The binder covers an exposed strand edge on a universal stress protein from Neisseriaceae, together with the neighbouring helices and loops. The surface mixes hydrophobic side chains with charged ones.

Target sequence: MYKHLVVAVDGSMSSLNALQHAASLALQSNSELTLVNVANPTEYMTLAPEFLQHESYEEAAIANSNQVLQEAVAAAKAAGVTNVKTHLLIAVKGAKDMAQELVNYADQQGADLIVMGTHGRGGLMHLLMGSFAETVMRQSHLPLLVIRSQTDEFE

Starting binder, an 88-residue miniprotein: SDEEKEKKIDDLFLEKQKKIIKIGKELGAEGVLIKREGESNAIVNIILKGNTPNQKATKSMIISIFDDEMKLKEKAEKVIDELLEELN

Co-folded model of the target and the binder:
Amino acid sequence: MYKHLVVAVDGSMSSLNALQHAASLALQSNSELTLVNVANPTEYMTLAPEFLQHESYEEAAIANSNQVLQEAVAAAKAAGVTNVKTHLLIAVKGAKDMAQELVNYADQQGADLIVMGTHGRGGLMHLLMGSFAETVMRQSHLPLLVIRSQTDEFE
Amino acid sequence: SDEEKEKKIDDLFLEKQKKIIKIGKELGAEGVLIKREGESNAIVNIILKGNTPNQKATKSMIISIFDDEMKLKEKAEKVIDELLEELN
Repeated sequence: MYKHLVVAVDGSMSSLNALQHAASLALQSNSELTLVNVANPTEYMTLAPEFLQHESYEEAAIANSNQVLQEAVAAAKAAGVTNVKTHLLIAVKGAKDMAQELVNYADQQGADLIVMGTHGRGGLMHLLMGSFAETVMRQSHLPLLVIRSQTDEFE
Repeated sequence: SDEEKEKKIDDLFLEKQKKIIKIGKELGAEGVLIKREGESNAIVNIILKGNTPNQKATKSMIISIFDDEMKLKEKAEKVIDELLEELN
């Protein structure tokens, strides 16, 4: 059915669960699977005063993004997907900007499905998928597959 | 203005999408696939996980920005009942 799936990953269990569902769909249809992390360097500016230099925040965000993507690739390959790609996006204006960059990228690449979880990790180092997911839902012209968060089970 | 009308329609879609995701979760759905269809509707697939890790079932329904919460729940319950029969 779908030929090119874009999965938003952020290292959370919610995004990992979403990735597992996307991998299952890709195997059924021999689809291209692209794993995307959207890094926001400004999220690191609230950690400590010693990170006042912009390039240092960007390096931290990129390093984290590469780790998230590496782990996501490993998970996709463990599920049996051989046609997997990664992409890093940088967005500096908060969750709405990050979601817009994802939607724009998916459109530009000819994706026909966006896959995401309902929630990301909490805290300063990760997106709050609630705001991000809400903005993707508002902005996307593509079908959206939203997968429940396992953390919702613990109330 | 046309821009104000479009924003109001987008807000209504967002409201209904959030509600159907919440309803689906409350009824035990593993996930929800949503695609806007036309100016006031969306096609919604509810995904249930079966008794084995690889067993899944999905079925579609149409929702409208004009559906109230009771109508959305009624539609979701019908789909989930049908999916449970398929998984048995």

The binder's first strand pairs with the backbone of target Leu144, Val146 and Arg148, while its second helix lies across target Glu134, Met137 and Arg138. All structures and binding outcomes here are predictions, with no experimental measurements behind them. Each step alters the template, meaning the best design so far.

With L33A and T52K, the modelled complex seems far more loosely bound. Binder Leu33, on the first strand, rests against target Tyr2, Pro143, Leu144 and Leu145, while loop residue Thr52 makes no lasting contact. Alanine would give up much of that packing, but the variant has no reliable pose and the two changes cannot be separated.

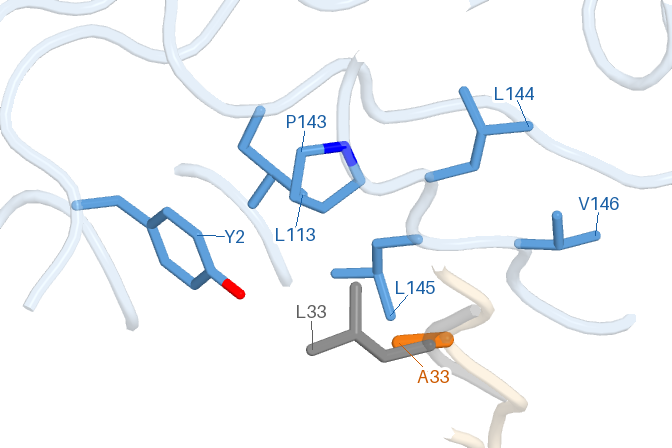
L33A overlaid on the template's pose, with the old side chain gray, the new one orange, and target residues including Tyr2, Pro143 and Leu145 blue. Here and below, any dashes link polar atoms that lie close in one sampled model; some don't hold up in repeat predictions, and the text doesn't count them.

With L33W in place, the target is predicted to be engaged less well than by the template. Tryptophan keeps this strand position hydrophobic, but its rigid rings may fit poorly between target Tyr2 and Leu145. No dependable pose emerges to confirm this.

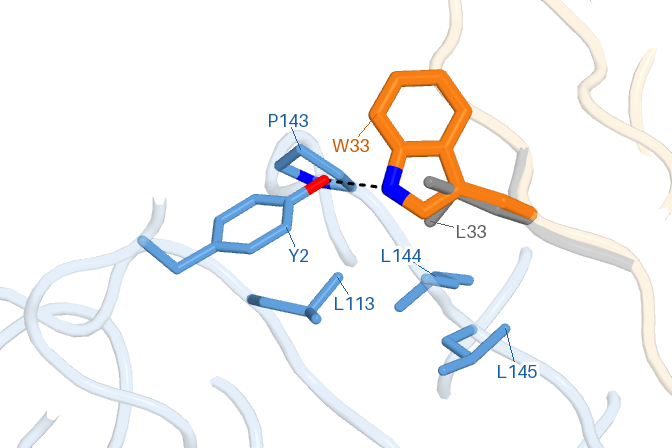
L33W beside target Tyr2, Leu113, Pro143 and Leu145.

The next step, K7E with Q17M, greatly helps predicted binding. Binder Lys7, in a loop, sits near the like-charged target Arg138; glutamate removes that repulsion without forming a steady contact. On the second helix, Met17 settles against target Met137, which glutamine only grazes. Binder Asp10 and Ile21 also gain packing with target Arg138 and Met129, respectively. Either change could be responsible, and both enter the template.

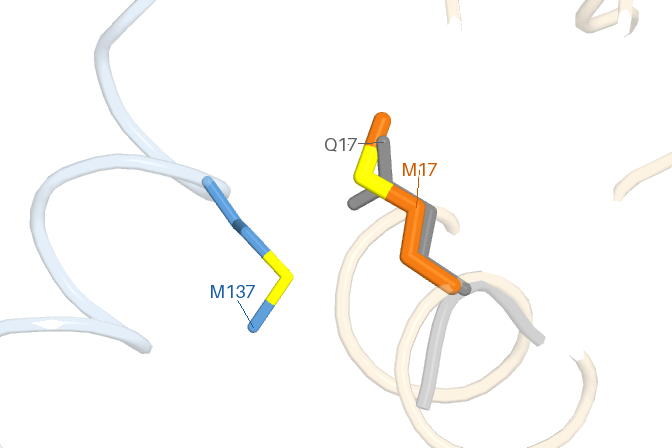
Q17M beside target Met137.

The L33R variant's predicted affinity falls sharply. Arginine hydrogen-bonds to target Tyr2 and touches Leu113 and Leu145, but gives up leucine's contacts with Pro143 and Leu144. Binder Ile21 also loses target Met129. The new hydrogen bond apparently does not repay the lost packing.

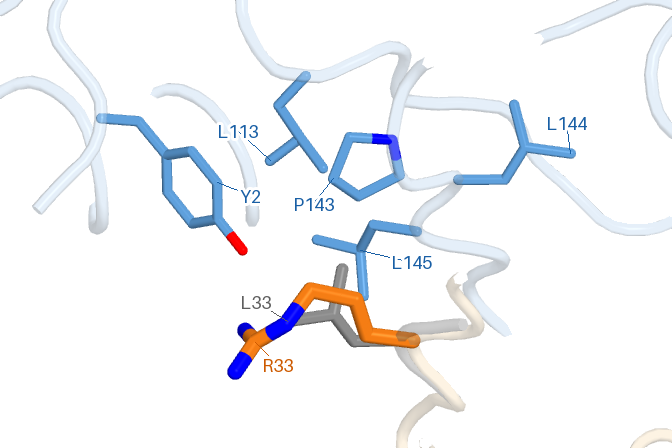
L33R among target Tyr2, Leu113, Pro143 and Leu145.

With M17R, the modelled complex looks much more loosely bound. Arginine still lies against target Met137 and adds hydrogen bonds to the backbone of Met137 and Ser140, while binder Asp10 loses target Arg138. Partly burying a charge probably costs more than those bonds return, and the template keeps Met17.

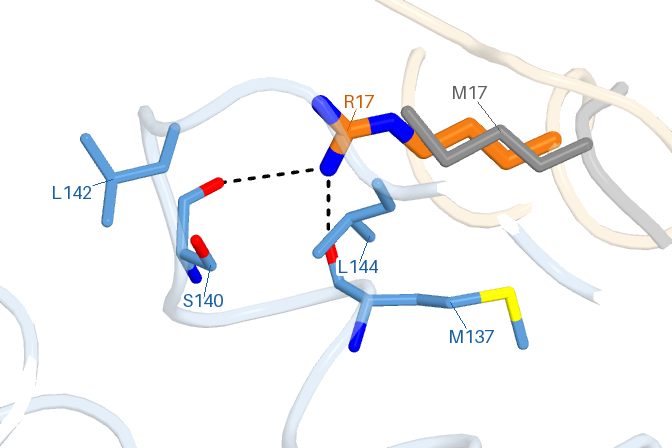
M17R near target Met137, Ser140, Leu142 and Leu144.

With L14K and K25R in place, predicted engagement is far poorer than the template's. Both sit on the second helix, where Leu14 covers target Glu134 and Met137 and Lys25 only brushes target Arg148 and Glu155. Trading leucine for a charge is a plausible cause, but it is not tested alone, and the variant's placement is uncertain.

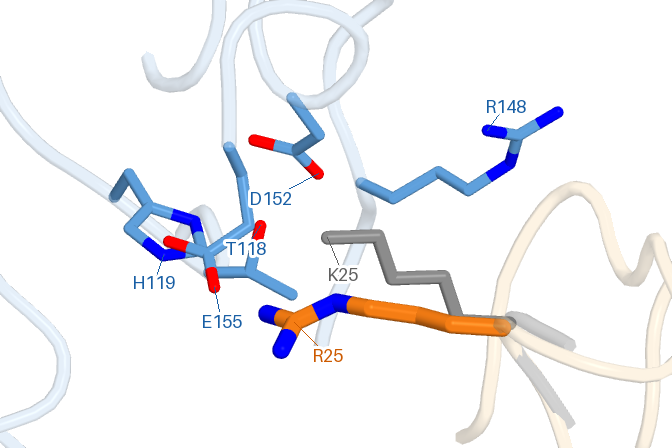
K25R overlaid on the template's pose, near target Arg148, Asp152 and Glu155.

Evaluated alone, K35V badly hurts predicted binding. Binder Lys35, on the first strand, leans on target Pro143, and the valine variant finds no convincing pose. Valine generally suits strands but may lack the reach needed here; the contacts do not explain so large a loss.

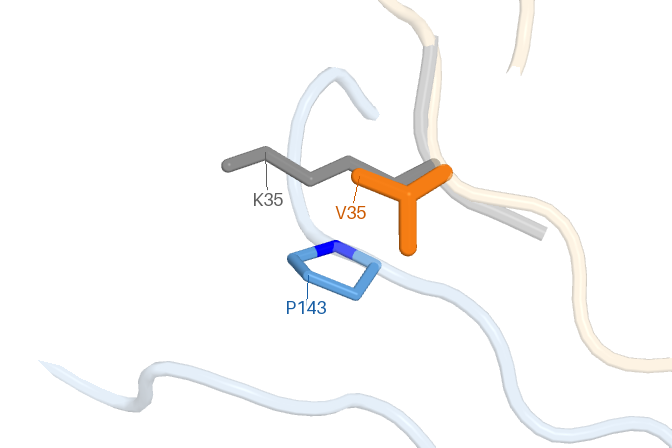
K35V overlaid on the template's pose beside target Pro143.

The K25L variant's predicted affinity increases. Where lysine makes only glancing contact from the second helix, leucine nestles against target Arg148 and Phe154, and its backbone hydrogen-bonds to Arg148. Nearby, binder Glu26 gains target Phe154, Lys18 gains target Met137, and Ile21 shifts from target Met129 to Leu128. A nonpolar side chain seems to suit the aromatic ring and arginine's aliphatic stem, and Leu25 joins the template.

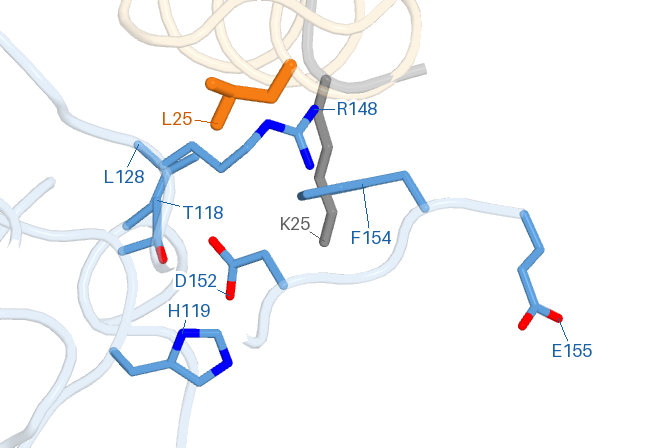
K25L near target Thr118, Arg148 and Phe154.

With I21E and E30D, the complex is predicted to be far looser. Binder Ile21, on the second helix, touches target Leu128 and Val146, an unwelcoming setting for a carboxylate. Strand residue Glu30 hydrogen-bonds to target His21, which the shorter aspartate might miss. Either could matter, and there is no trustworthy pose to inspect.

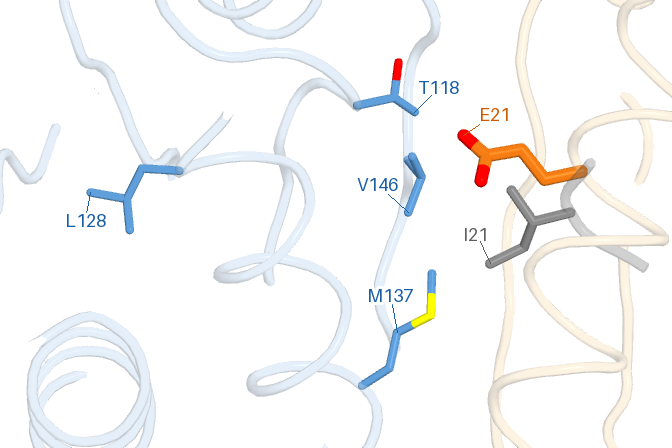
I21E near target Thr118, Leu128, Met137 and Val146.

With K18V and L25I in place, the target is engaged about as well as by the template in the model. On the second helix, Val18 keeps target Met137 but gives up lysine's salt bridge to Glu134 and contact with Met129. Binder Ile25 keeps target Arg148 and exchanges Phe154 for Thr118. The salt bridge may be dispensable, though the changes could offset each other; neither is kept.

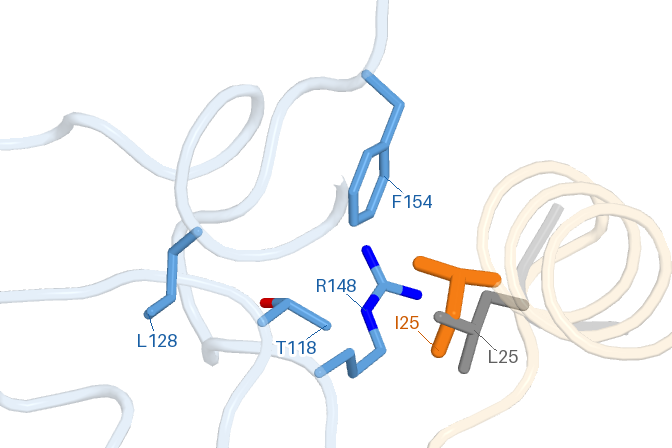
L25I among target Thr118, Leu128, Arg148 and Phe154.

E39K neither helps nor hurts predicted binding. This binder loop position has no persistent contact with the target under either charge, which probably explains the indifference. The template keeps Glu39.

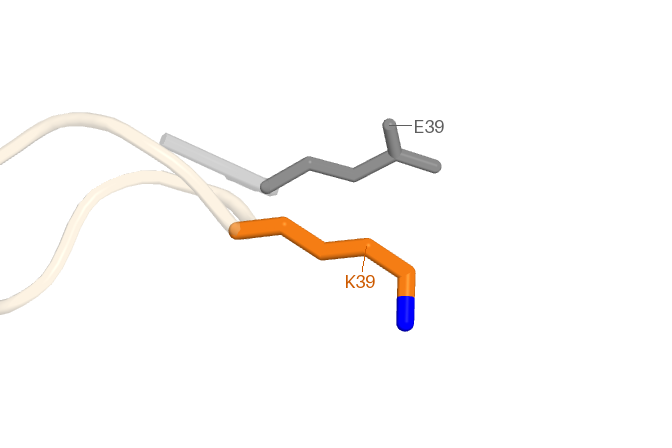
E39K, with no target residue close enough to draw.

Predicted affinity decreases for the variant carrying D11S and L25Y. On the second helix, serine forfeits Asp11's salt bridge to target Arg138. Tyrosine touches target Thr118, Arg148 and Phe154 and hydrogen-bonds to the backbone of Val146 and Arg148, yet binder Lys18 and Ile21 lose target Met137 and Leu128, respectively. The cost could lie in the missing salt bridge or in a bulky ring shifting the helix.

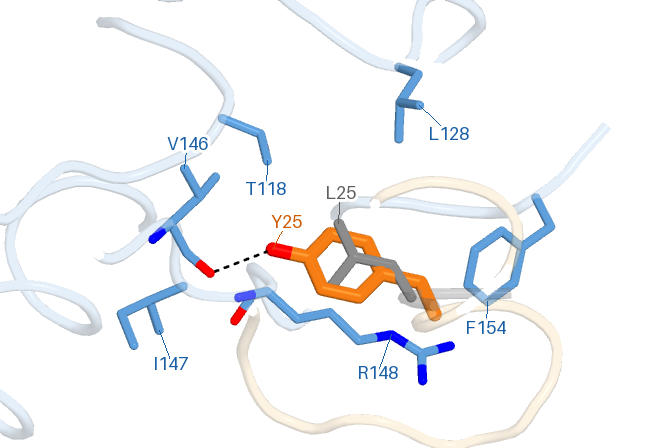
L25Y near target Thr118, Val146, Arg148 and Phe154.

With V32P and L33N, the modelled complex seems far less tightly bound. Binder Val32 pairs with the backbone of target Val146, and proline lacks the amide hydrogen used in strand pairing. Asparagine meanwhile puts a short polar group where leucine meets target Tyr2, Pro143 and Leu145. Both are plausible liabilities, though the variant cannot be placed reliably.

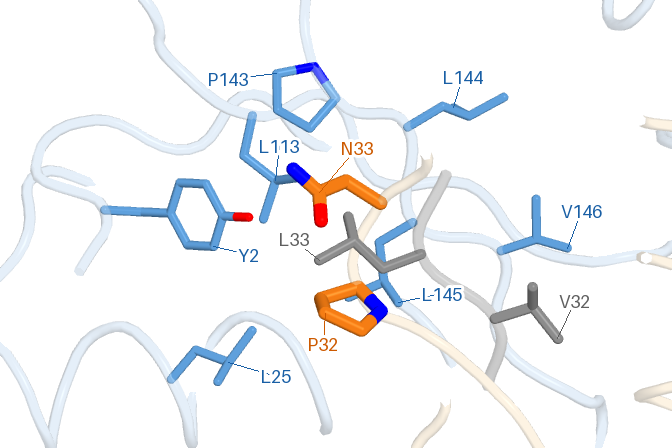
V32P and L33N overlaid on the template's pose, near target Tyr2, Pro143, Leu145 and Val146.

With L12E and K18Q in place, the target is predicted to be engaged better than by the template. Both lie on the second helix, where position 12 has no steady target contact before or after. Gln18 trades the salt bridge with target Glu134 for hydrogen bonds to the backbone of Leu128 and Gly130, while still resting on Glu134 and Met137. Binder Lys22 also gains target Met129. Glutamine offers the more visible explanation, but its effect is not isolated, and both changes are carried forward.

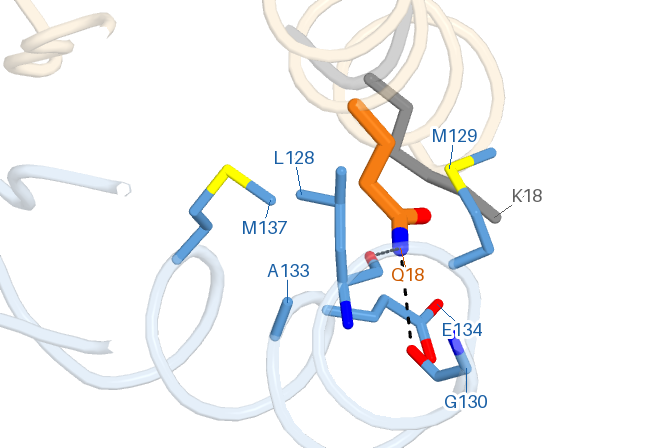
K18Q among target Leu128, Gly130, Glu134 and Met137.

Evaluated on this template, L33K leaves predicted binding about the same. Lysine preserves this strand position's contacts with target Pro143 and Leu145, adds Leu113 and hydrogen-bonds to Tyr2. Retaining Pro143 may distinguish it from arginine, although that change was made on an earlier template. Leu33 stays.

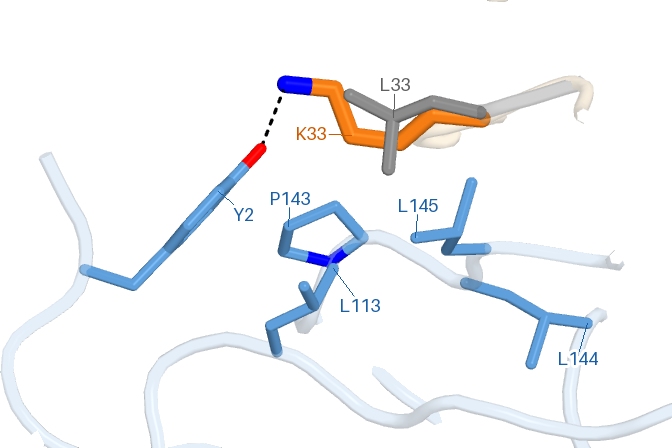
L33K beside target Tyr2, Leu113, Pro143 and Leu145.

The variant with Q18R and I34M has lower predicted affinity. Binder Arg18 restores the salt bridge to target Glu134 but loses glutamine's hydrogen bonds to the target backbone, and its helix neighbours Ile21 and Lys22 lose target Leu128 and Met129. On the strand, Met34 still pairs with target Leu144, while binder Arg36 loses its bond to the backbone of target Arg138. Either change may contribute.

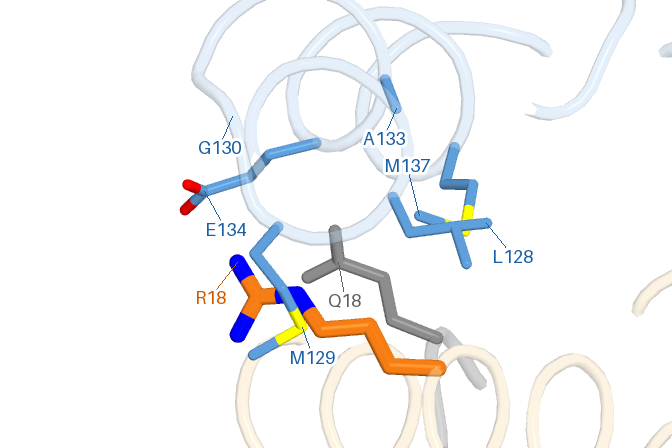
Q18R near target Leu128, Met129, Gly130 and Glu134.

With E26R, the modelled complex seems about as tightly bound as before. Binder Glu26, on the second helix, touches target Phe154, whereas arginine finds no regular partner. That contact appears to contribute little, and the template is unchanged.

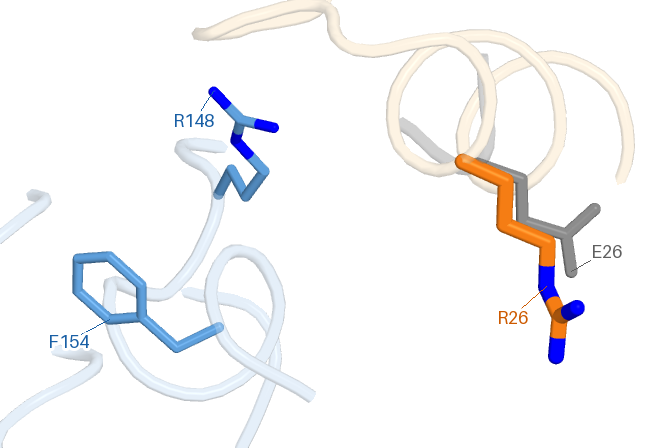
E26R near target Arg148 and Phe154.

With G28Q and I34F in place, predicted engagement is weaker than the template's. Binder loop position 28 only skims target Arg148 either way, and Phe34 keeps the strand pairing with target Leu144. Binder Arg36 gains target His141, but Gln18 loses its hold on target Leu128, Gly130 and Glu134. Added bulk may displace the helix, though the contacts do not show which change is responsible.

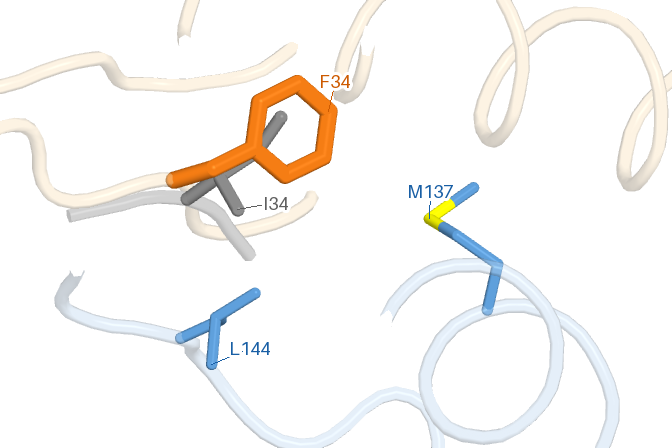
I34F beside target Met137 and Leu144.

The best design overall carries K7E, L12E, Q17M, K18Q and K25L. It is predicted to bind far better than the starting binder, with a confidently modelled interface.

Final sequence: SDEEKEEKIDDEFLEKMQKIIKIGLELGAEGVLIKREGESNAIVNIILKGNTPNQKATKSMIISIFDDEMKLKEKAEKVIDELLEELN

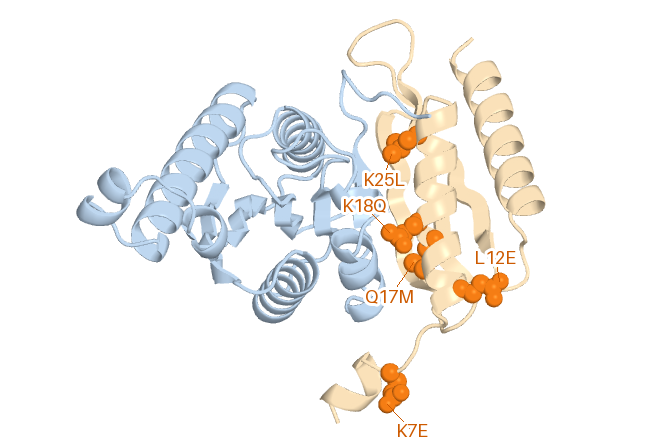
The final complex, with the target pale blue, the binder pale orange, and side chains that differ from the start shown as orange spheres.

The predictions favor a binder that extends the target's sheet, with the backbone of positions 30, 32 and 34 paired to target Arg148, Val146 and Leu144. Binder position 33 suits an aliphatic chain that reaches target Pro143 and Leu145: leucine or lysine serves, while tryptophan and arginine fare worse. Lysine is strongly preferred to valine at 35. Proline at 32, small residues at 33 and replacements for Ile34 deserve caution, although they appear only in paired changes.

Along the binder's helix, the predictions favor nonpolar side chains: Leu14 and Met17 over target Met137, Ile21 against target Leu128 and Val146, and Leu25 beside target Arg148. Every variant with a charge at 14, 17 or 21 fares much worse, though only position 17 is tested alone. The favored polar arrangement has Gln18 reaching the target backbone, Asp11 pairing with target Arg138, and no positive charge at binder position 7 to oppose that arginine.